# Mutating an antibody Fv against a glutaredoxin family protein

The target is a glutaredoxin family protein from Jeotgalibacillus.

Target sequence: MKLTLYTRPTCSDCQQAKKYLKEESIPYTEIDLSNQPDKEGELRAVTGTGIVPAFVFSKQLFFGIKVKRDVYIGFERNEAAVRKLSQAIKSG

Starting Fv, numbered sequentially along each chain: VH: QVQLVESGGGVVQPGRSLRLSCAASGFVFSVYNMHWVRQTTGKGLEWVAIINYDGDSQYYADSVKGRLTISRDNSKNTLYLQMNSLRVEDTALYYCARAGFEPNSDALYLDIWGQGTMVTVSS VL: DIQMTQSPSTLSASVGDRVTITCRASQSINDELAWYQQKPGKAPNLLIYKASTLQSGVPSRFSGSGSGTEFTLTISSLQPDDFATYYCQQDYKPHTFGQGTRVEIK

Modelled complex:
């Protein structure tokens, strides 16, 4: 399972999300939309919105034949679910 | 307009190689898993290979393992199928297809198909 | 492998007829079934996914039902444009297609 985090530079909830992920040593890929404006289309296609932080937990099922994406918009709003799924990445 | 266009088919002898391409347009290619499916009059539709959206994982039907290789270049919106050590039974119309996608759900159904490119393996 | 068996292999029907095509799976696949229409010289088109969900743009005369091992595609009133071959596909694990059903219009 992989985590992709979409962020904007002045988003305080994004800063809290990154602080949590760094402190807990959770592997993730950050997409900072100020540095990668071509990724705005990707954010909207995957999450249905332009709102950040967006947590996208991607896992392969059935030897990678299926992919499931679990999407969470906002860290504070979804803290329990995000913490649970993030710790699952560390445990494998 | 959402579109997939296959190319690179042809007539080749057994043991030779071909490389198929599939050009994608009108959608965000990099978020979709992509498939190759082949069709013959005798066997109908047969799944060949799957590659995940970021290209990290590839999966093959047993009949093609070790001979066919799926790959993608998300910067060029292109899917590939490298076909080595071709056999007569690989003769088929090869389709490129996009797996359906909904947030918070998995999918394996194929919602967009190309028109196919013909591969004929004969001596 | 999950085997998918369609019936009938071929049917002939008149415009306006109700047409029913059956697909059976060799094991339970829950609702993980899709239906495709293929016209001569064209690629398959998705009609239905998750057994009963109509794809955007598909006419409402098409419907799907079933779960587990037995599934049905129904065309409530056959139109000339519905002359085609129909395939079911399980998408529960590495997907398998049915052998197809050819619908001929009298």
């Amino acid at each position: 399972m992989k985590l992709t985090l979409y962020t904007r530079p002045t988003c305080s909830d994004c800063q809290q999300a990154k602080k949590y992920l760094k402190e807990e040593s959770i592997p993730y890929t950050e997409i900072d939309l100020s540095n990668q404006p071509d990724k705005e289309g990707e954010l909207r296609a995957v999450t249905g919105t332009g709102i950040v932080p967006a947590f996208v937990f991607s896992k392969q099922l059935f030897f990678g034949i299926k992919v499931k994406r679990d999407v969470y918009i906002g860290f504070e709003r979804n803290e329990a679910a995000v913490r649970k799924l993030s710790q699952a990445i560390k445990s494998g | 307009q959402v579109q997939l266009v296959e190319s690179g088919g042809g007539v080749v002898q057994p043991g030779r190689s071909l490389r198929l391409s599939c050009a994608a347009s009108g959608f965000v290619f990099s978020v979709y898993n992509m498939h190759w499916v082949r069709q013959t009059t005798g066997k109908g539709l047969e799944w060949v290979a799957i590659i995940n959206y970021d290209g990290d994982s590839q999966y093959y039907a047993d009949s093609v393992k070790g001979r066919l290789t799926i790959s993608r270049d998300n910067s060029k919106n292109t899917l590939y199928l490298q076909m080595n050590s071709l056999r007569v039974e690989d003769t088929a119309l090869y389709y490129c297809a996009r797996a359906g996608f909904e947030p918070n759900s998995d999918a394996l159904y194929l919602d967009i198909w190309g028109q196919g490119t013909m591969v004929t393996v004969s001596s | 492998d999950i085997q998918m068996t369609q019936s009938p292999s071929t049917l002939s029907a008149s415009v306006g007829d109700r047409v029913t095509i059956t697909c059976r799976a060799s094991q339970s696949i829950n609702d993980e079934l899709a239906w495709y229409q293929q016209k001569p010289g064209k690629a398959p088109n998705l009609l239905i996914y998750k057994a009963s969900t109509l794809q955007s743009g598909v006419p409402s005369r098409f419907s799907g039902s079933g779960s587990g091992t037995e599934f049905t595609l129904t065309i409530s009133s056959l139109q000339p444009d519905d002359f085609a071959t129909y395939y079911c596909q399980q998408d529960y694990k590495p997907h398998t297609f049915g052998q197809g059903t050819r619908v001929e219009i009298k």

Every structure and every effect on binding described here is computed, not measured in an experiment.

## CDR-H3 and the target strand around Arg69

The first design carries VH Asn104Tyr and is predicted to bind more weakly than the starting Fv, which remains the baseline. VH Asn104, in CDR-H3, makes a backbone-to-backbone hydrogen bond with target Arg69 and also hydrogen-bonds to the backbone of target Val71. The tyrosine version cannot be placed reliably on the target, so its contacts are unknown. A reasonable inference is that a large ring fits poorly where the backbones run so close together.

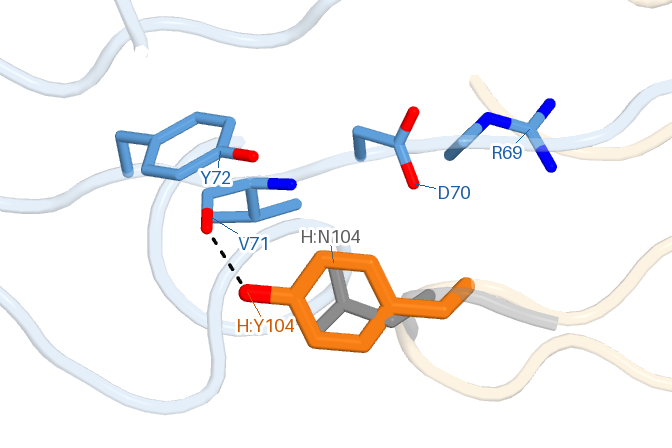
VH Asn104Tyr is shown with the old side chain in gray, the new one in orange, and target Arg69, Asp70, Val71 and Tyr72 in blue. Each close-up shows one of several predicted models, with close polar atoms joined by dashes; the text counts only contacts that most of the models share.

VH Asn104Leu also underperforms the baseline in silico and is dropped. Again, no dependable model of the complex emerges. Leucine is close to asparagine in size, but its side chain cannot form hydrogen bonds. Bulk alone therefore seems an incomplete explanation, and the position probably needs a side chain that is both compact and polar.

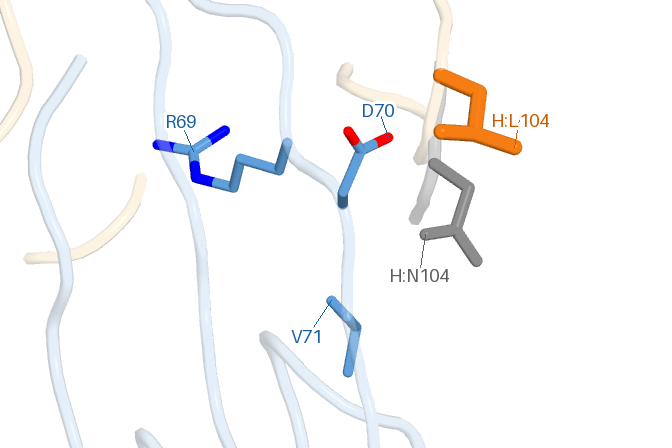
VH Asn104Leu is shown beside target Arg69, Asp70 and Val71.

## Around the target's Phe63 to Lys68 stretch

With VH Tyr59Met, in CDR-H2, predicted binding is essentially unchanged, and the baseline keeps tyrosine. That tyrosine hydrogen-bonds to the backbone of target Phe63 and lies against target Phe63, Gly64 and Ile65. Methionine gives up the hydrogen bond and the glycine contact but still reaches both hydrophobic residues. This suggests that nonpolar contact supplies most of what the position contributes.

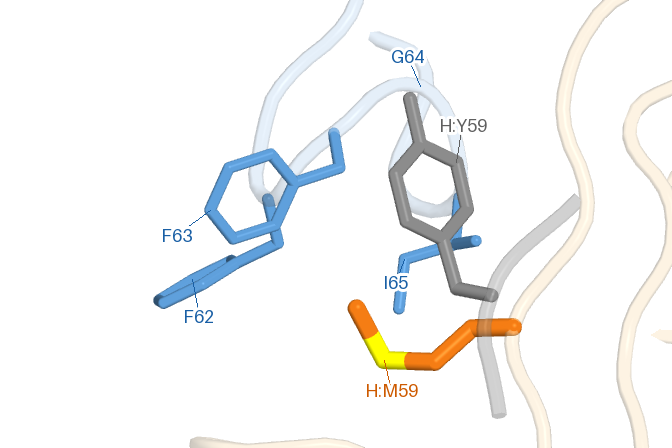
VH Tyr59Met is shown with target Phe62, Phe63, Gly64 and Ile65.

Back in CDR-H3, VH Leu108Asn is predicted to bind far more tightly and becomes the new baseline. Leucine rests against target Ile65 and Lys66, whereas asparagine only grazes them. Elsewhere, VH Val31 picks up a contact with target Ala45. These changes do not readily explain so large a gain. A polar residue may sit more comfortably near the lysine, or it may let the loop settle differently.

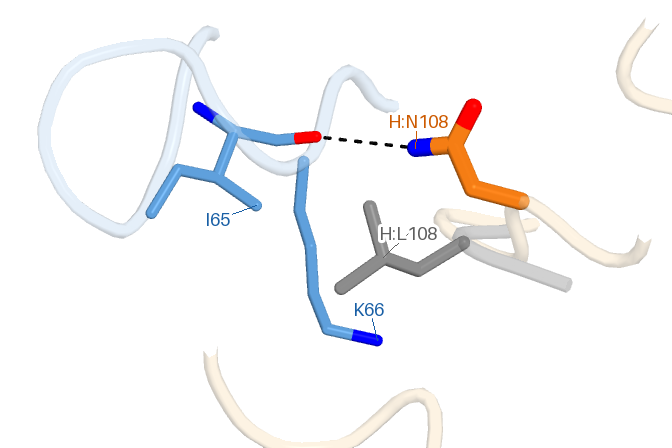
VH Leu108Asn is shown next to target Ile65 and Lys66.

The design with VH Ser105Tyr is expected to be a much weaker binder than this new baseline, so it is set aside. The CDR-H3 serine lightly brushes target Val67, Lys68 and Arg69, and tyrosine keeps only a faint contact with the valine. Such marginal contacts say little about the size of the loss. Since the position directly follows VH Asn104, a large residue may disturb the loop where it pairs with the target strand.

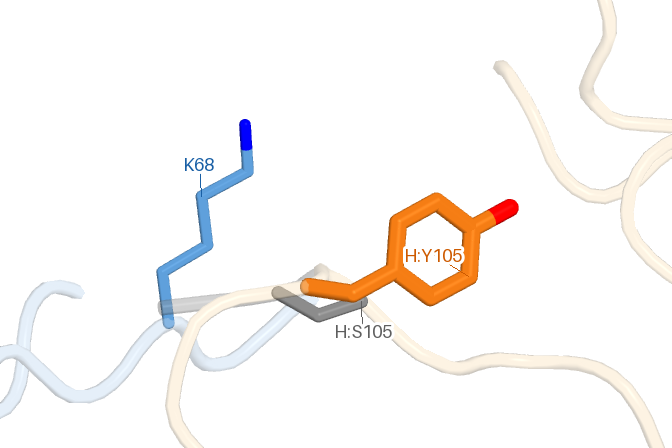
VH Ser105Tyr is shown near target Lys68.

VH Ser105Glu likewise underperforms by a wide margin in silico, and serine stays. A negative charge near target Lys68 might look attractive, but glutamate only skims the lysine and forms no salt bridge. Over in CDR-H1, VH Val28 loses its contact with target Gly41, and VH Ser30 loses its hydrogen bond to target Glu42. With both an aromatic and an acidic replacement faring badly, the likely lesson is that this part of the loop needs a small residue.

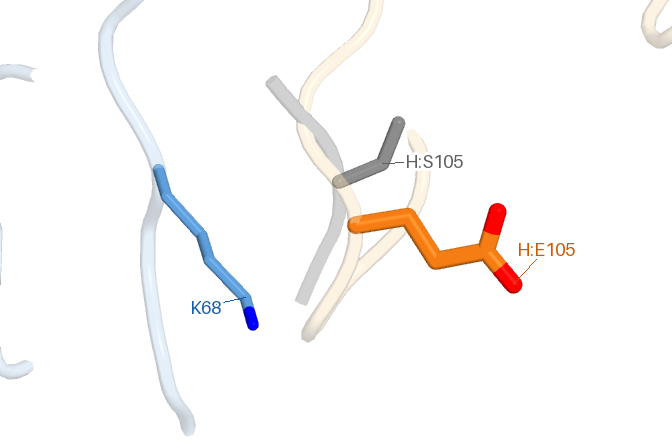
VH Ser105Glu is shown with target Lys68.

## CDR-H2, target Lys2 and the Gly64 loop

Weaker binding is predicted for VH Asp54Leu, which is not carried forward. Aspartate forms a salt bridge with target Lys2, while leucine makes only glancing contact with target Lys2 and Gln60.

The surrounding contacts shift too. VH Asn33 gains a hydrogen bond to the backbone of target Ile65, VH Ile50 meets that same residue, and VH Ser57 meets target Gly64. Meanwhile, the hydrogen bonds from VH Ser30 to target Glu42 and from VH Tyr53 to target Ser58 disappear, as does the contact between VH Val31 and target Ala45. The gains apparently cannot repay these losses and the missing charge pair.

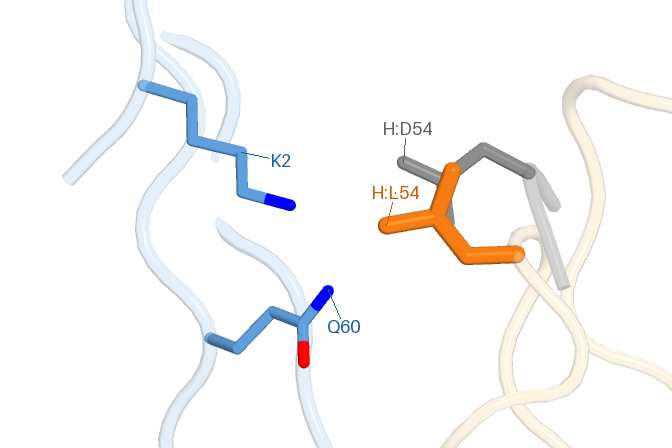
VH Asp54Leu is shown beside target Lys2 and Gln60.

VH Tyr59Pro outperforms the baseline in silico and is kept alongside VH Leu108Asn. In the baseline it replaces, the tyrosine leans only on target Ile65, while proline covers both target Gly64 and Ile65. VH Ile50 also gains contact with target Ile65, and VL Lys93 with target Phe62. Proline's compact nonpolar ring may let the target loop nestle closer. As with methionine, the tyrosine hydroxyl appears dispensable.

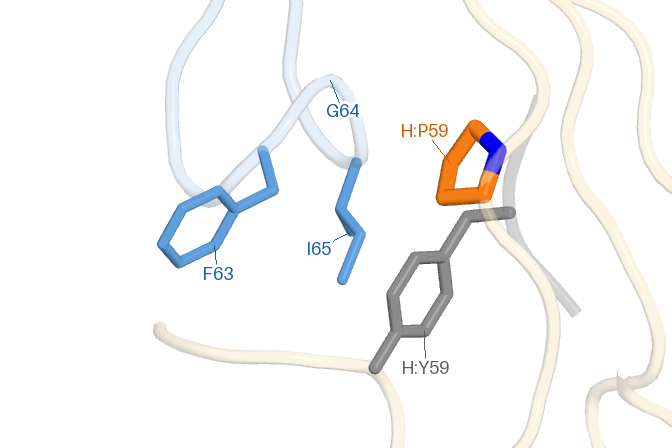
VH Tyr59Pro is shown with target Phe63, Gly64 and Ile65.

## CDR-L3 and CDR-H3 around target Lys66

The light-chain mutation VL Tyr92Lys gives a design expected to be a weaker binder, leaving the baseline as it is. Both side chains sit at the fringe of target Phe62 and Lys66. VH Ser57 gains a hydrogen bond to the backbone of target Phe63, and target Lys66 gains a hydrogen bond from the VH Asp106 backbone and a contact with VH Asn108. However, VH Ser30, Val31 and Asp106 lose their respective contacts with target Glu42, Ala45 and Leu61. This mixed exchange offers no clear cause, although a new positive charge near target Lys66 is plausibly unfavorable.

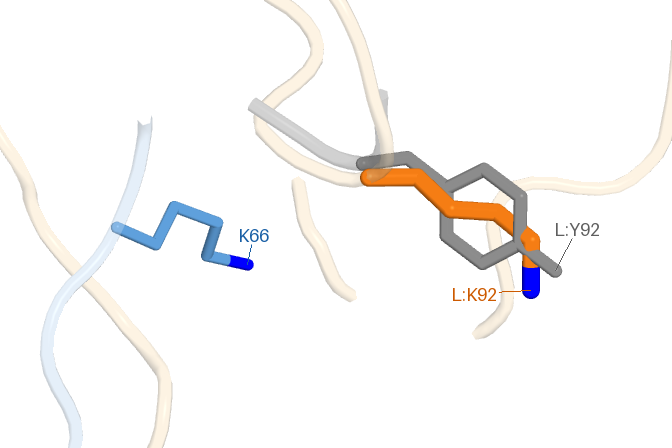
VL Tyr92Lys is shown near target Lys66.

VH Asn108Asp is predicted to bind more weakly, so asparagine is retained. In the current baseline, VH Asn108 hydrogen-bonds to the backbone of target Ile65. Aspartate loses that bond and has only slight contact with target Lys66, despite their opposite charges. VH Ile50 and Pro59 also lose touch with target Ile65 and Gly64, respectively, while VH Asn52 gains contact with target Val67 and the VH Asp106 backbone bonds to target Lys66. Aspartate has nearly the shape of asparagine but lacks its side-chain hydrogen-bond donor, which may be what matters here.

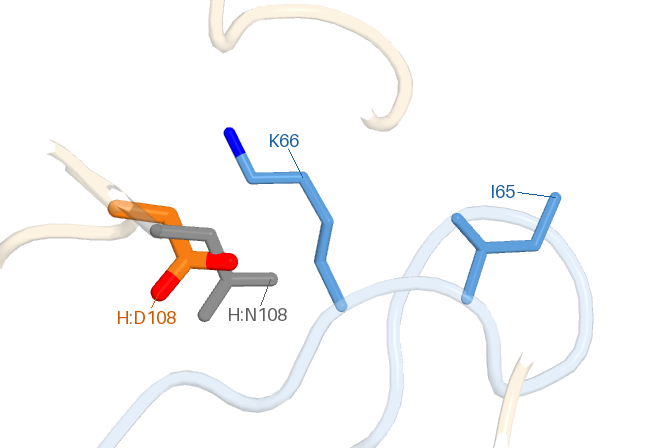
VH Asn108Asp is shown with target Ile65 and Lys66.

## The heavy chain along the target's strands

The next design combines VH Asn52Val with VH Gly100Lys and is expected to be a stronger binder, so both mutations join the baseline. VH Asn52 only brushes target Gln60 and Val67, whereas valine settles against target Val67, a natural hydrophobic pairing. VH Ser57 also gains contact with target Gly64. Neither glycine nor lysine at VH position 100 touches the target consistently, though the change could influence the shape of CDR-H3. Because neither mutation is tested alone, the gain belongs to the pair.

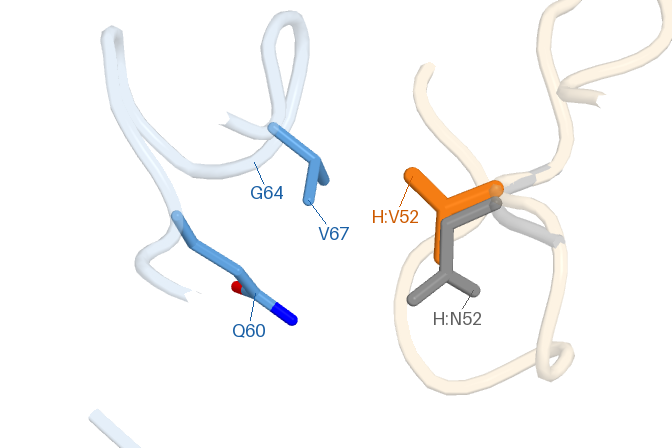
VH Asn52Val is shown with target Gln60, Gly64 and Val67.

VH Asp54Pro underperforms severely in silico and is discarded. The salt bridge with target Lys2 is gone, and proline lies against target Ser58 and Arg69 instead. Its neighbor VH Tyr53 leaves target Ser58 and Val67, forming a hydrogen bond to target Tyr6 and, through its backbone, to target Arg69. VH Val31 also loses target Ala45. Leucine and proline both remove the charge at this position, which points to the salt bridge as important. The rearrangement around proline may account for its heavier penalty.

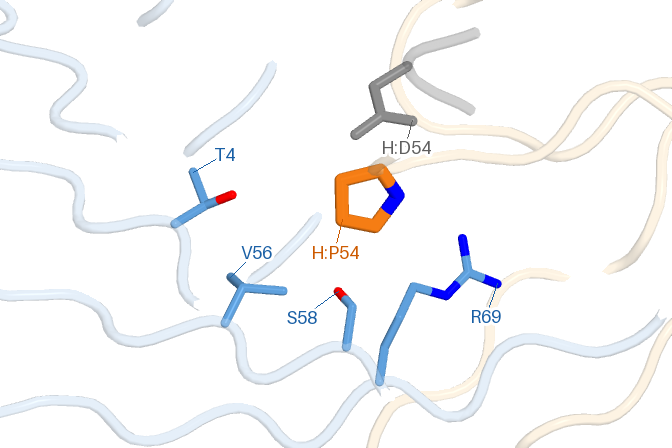
VH Asp54Pro is shown with target Thr4, Val56, Ser58 and Arg69, with the old binder laid onto the new pose.

VH Ile50Tyr performs on a par with the baseline in silico and is not adopted. By now the isoleucine is only loosely in contact with target Ile65, and tyrosine reaches that residue's backbone with a hydrogen bond. But VH Asn108 loses its own bond to the same backbone, and VH Tyr53 no longer rests on target Val67. The new interaction seems merely to replace existing ones.

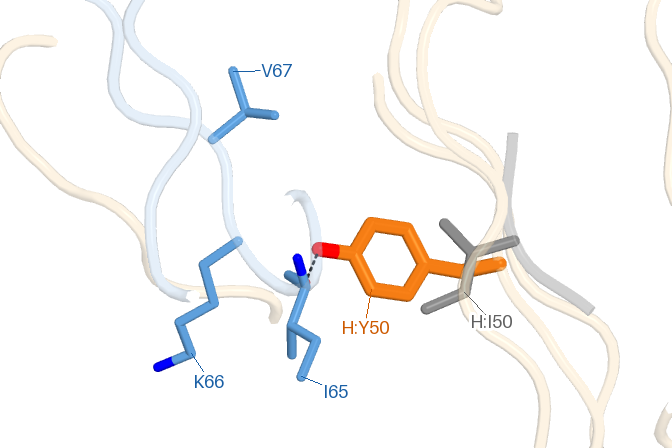
VH Ile50Tyr is shown beside target Ile65, Lys66 and Val67.

## The target helix around Val46

For VH Pro103Arg, in CDR-H3, predicted binding is again about the same, and the baseline keeps proline. Proline sits against target Val71. Arginine preserves that contact, extends to target Val46 and Thr47, and hydrogen-bonds to the backbone of target Val46. The added contacts bring no clear benefit, perhaps because ordering a long, charged side chain and giving up proline's rigidity cost as much as they return.

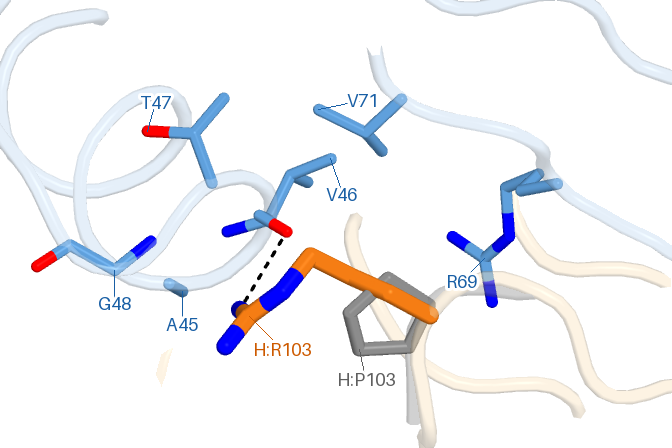
VH Pro103Arg is shown with target Ala45, Val46, Thr47, Gly48, Arg69 and Val71.

Pairing VH Val31Lys with VL Glu32Asp gives a design predicted to bind far more weakly, and neither mutation is kept. In the baseline, VH Val31 fits against target Glu42, Ala45 and Val46 on the helix, and its backbone hydrogen-bonds to target Arg69. VL Glu32 forms a salt bridge with target Lys66. The mutant's placement is too uncertain to read contacts from. Lysine may be too long and polar for the helix patch, and aspartate may be too short for the salt bridge, but this design cannot separate the effects.

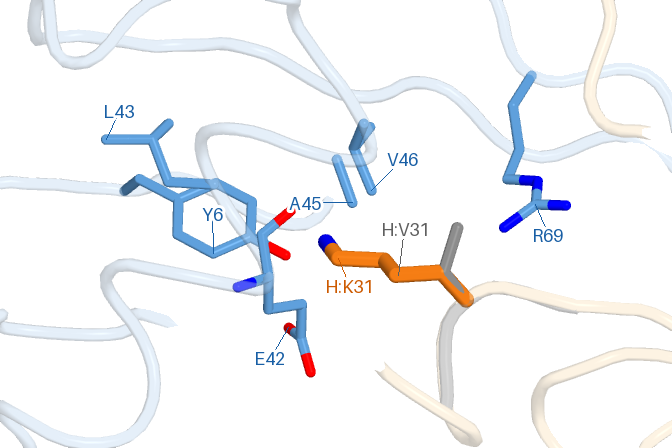
VH Val31Lys is shown with target Tyr6, Glu42, Leu43, Ala45, Val46 and Arg69, with the variant laid onto the earlier design's pose.

## The whole interface

The best design overall carries VH Asn52Val, Tyr59Pro, Gly100Lys and Leu108Asn, with VL unchanged. It is predicted to bind far more tightly than the starting Fv, and its interface is modelled with confidence.

Final Fv: VH: QVQLVESGGGVVQPGRSLRLSCAASGFVFSVYNMHWVRQTTGKGLEWVAIIVYDGDSQPYADSVKGRLTISRDNSKNTLYLQMNSLRVEDTALYYCARAKFEPNSDANYLDIWGQGTMVTVSS VL: DIQMTQSPSTLSASVGDRVTITCRASQSINDELAWYQQKPGKAPNLLIYKASTLQSGVPSRFSGSGSGTEFTLTISSLQPDDFATYYCQQDYKPHTFGQGTRVEIK

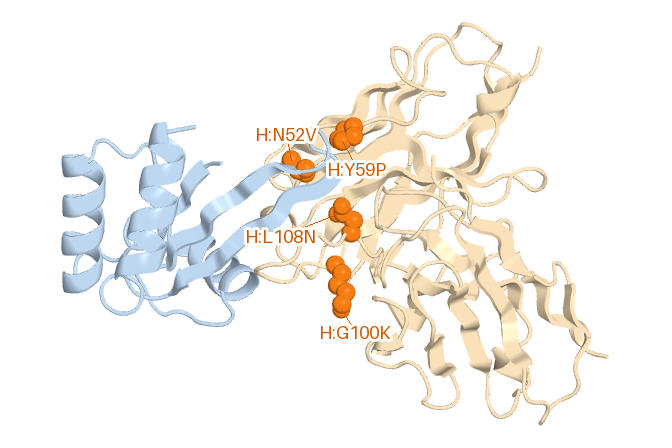
The final complex is shown with the target in pale blue, the binder in pale orange, and the side chains that differ from the start as orange spheres.

The predictions favor a binder that meets the target's exposed backbone with compact polar residues. VH Asn104 pairs with target Arg69 and Val71, next to a small serine at VH 105. At VH 108, asparagine bonds to the backbone of target Ile65 and is preferred over both leucine and aspartate.

They also favor well-placed acidic side chains at the target's lysines. VH Asp54 and Asp56 pair with target Lys2, while VH Asp106, VL Glu32 and VL Asp91 surround target Lys66. Of these, only VH Asp54 is tested on its own.

Compact nonpolar residues suit the remaining patches in the models: VH Pro59 on target Gly64 and Ile65, VH Val28 and Val31 on the helix, and VH Val52 on target Val67, though the last is assessed only together with VH Lys100.

The predictions argue against replacing VH Asn104 with a hydrophobic or aromatic residue, enlarging VH Ser105, removing the charge at VH 54, putting lysine at VL 92, or combining VH Val31Lys with VL Glu32Asp. Larger side chains at VH 50 and 103 form new hydrogen bonds without a predicted gain, so a new contact is best judged together with whatever it displaces.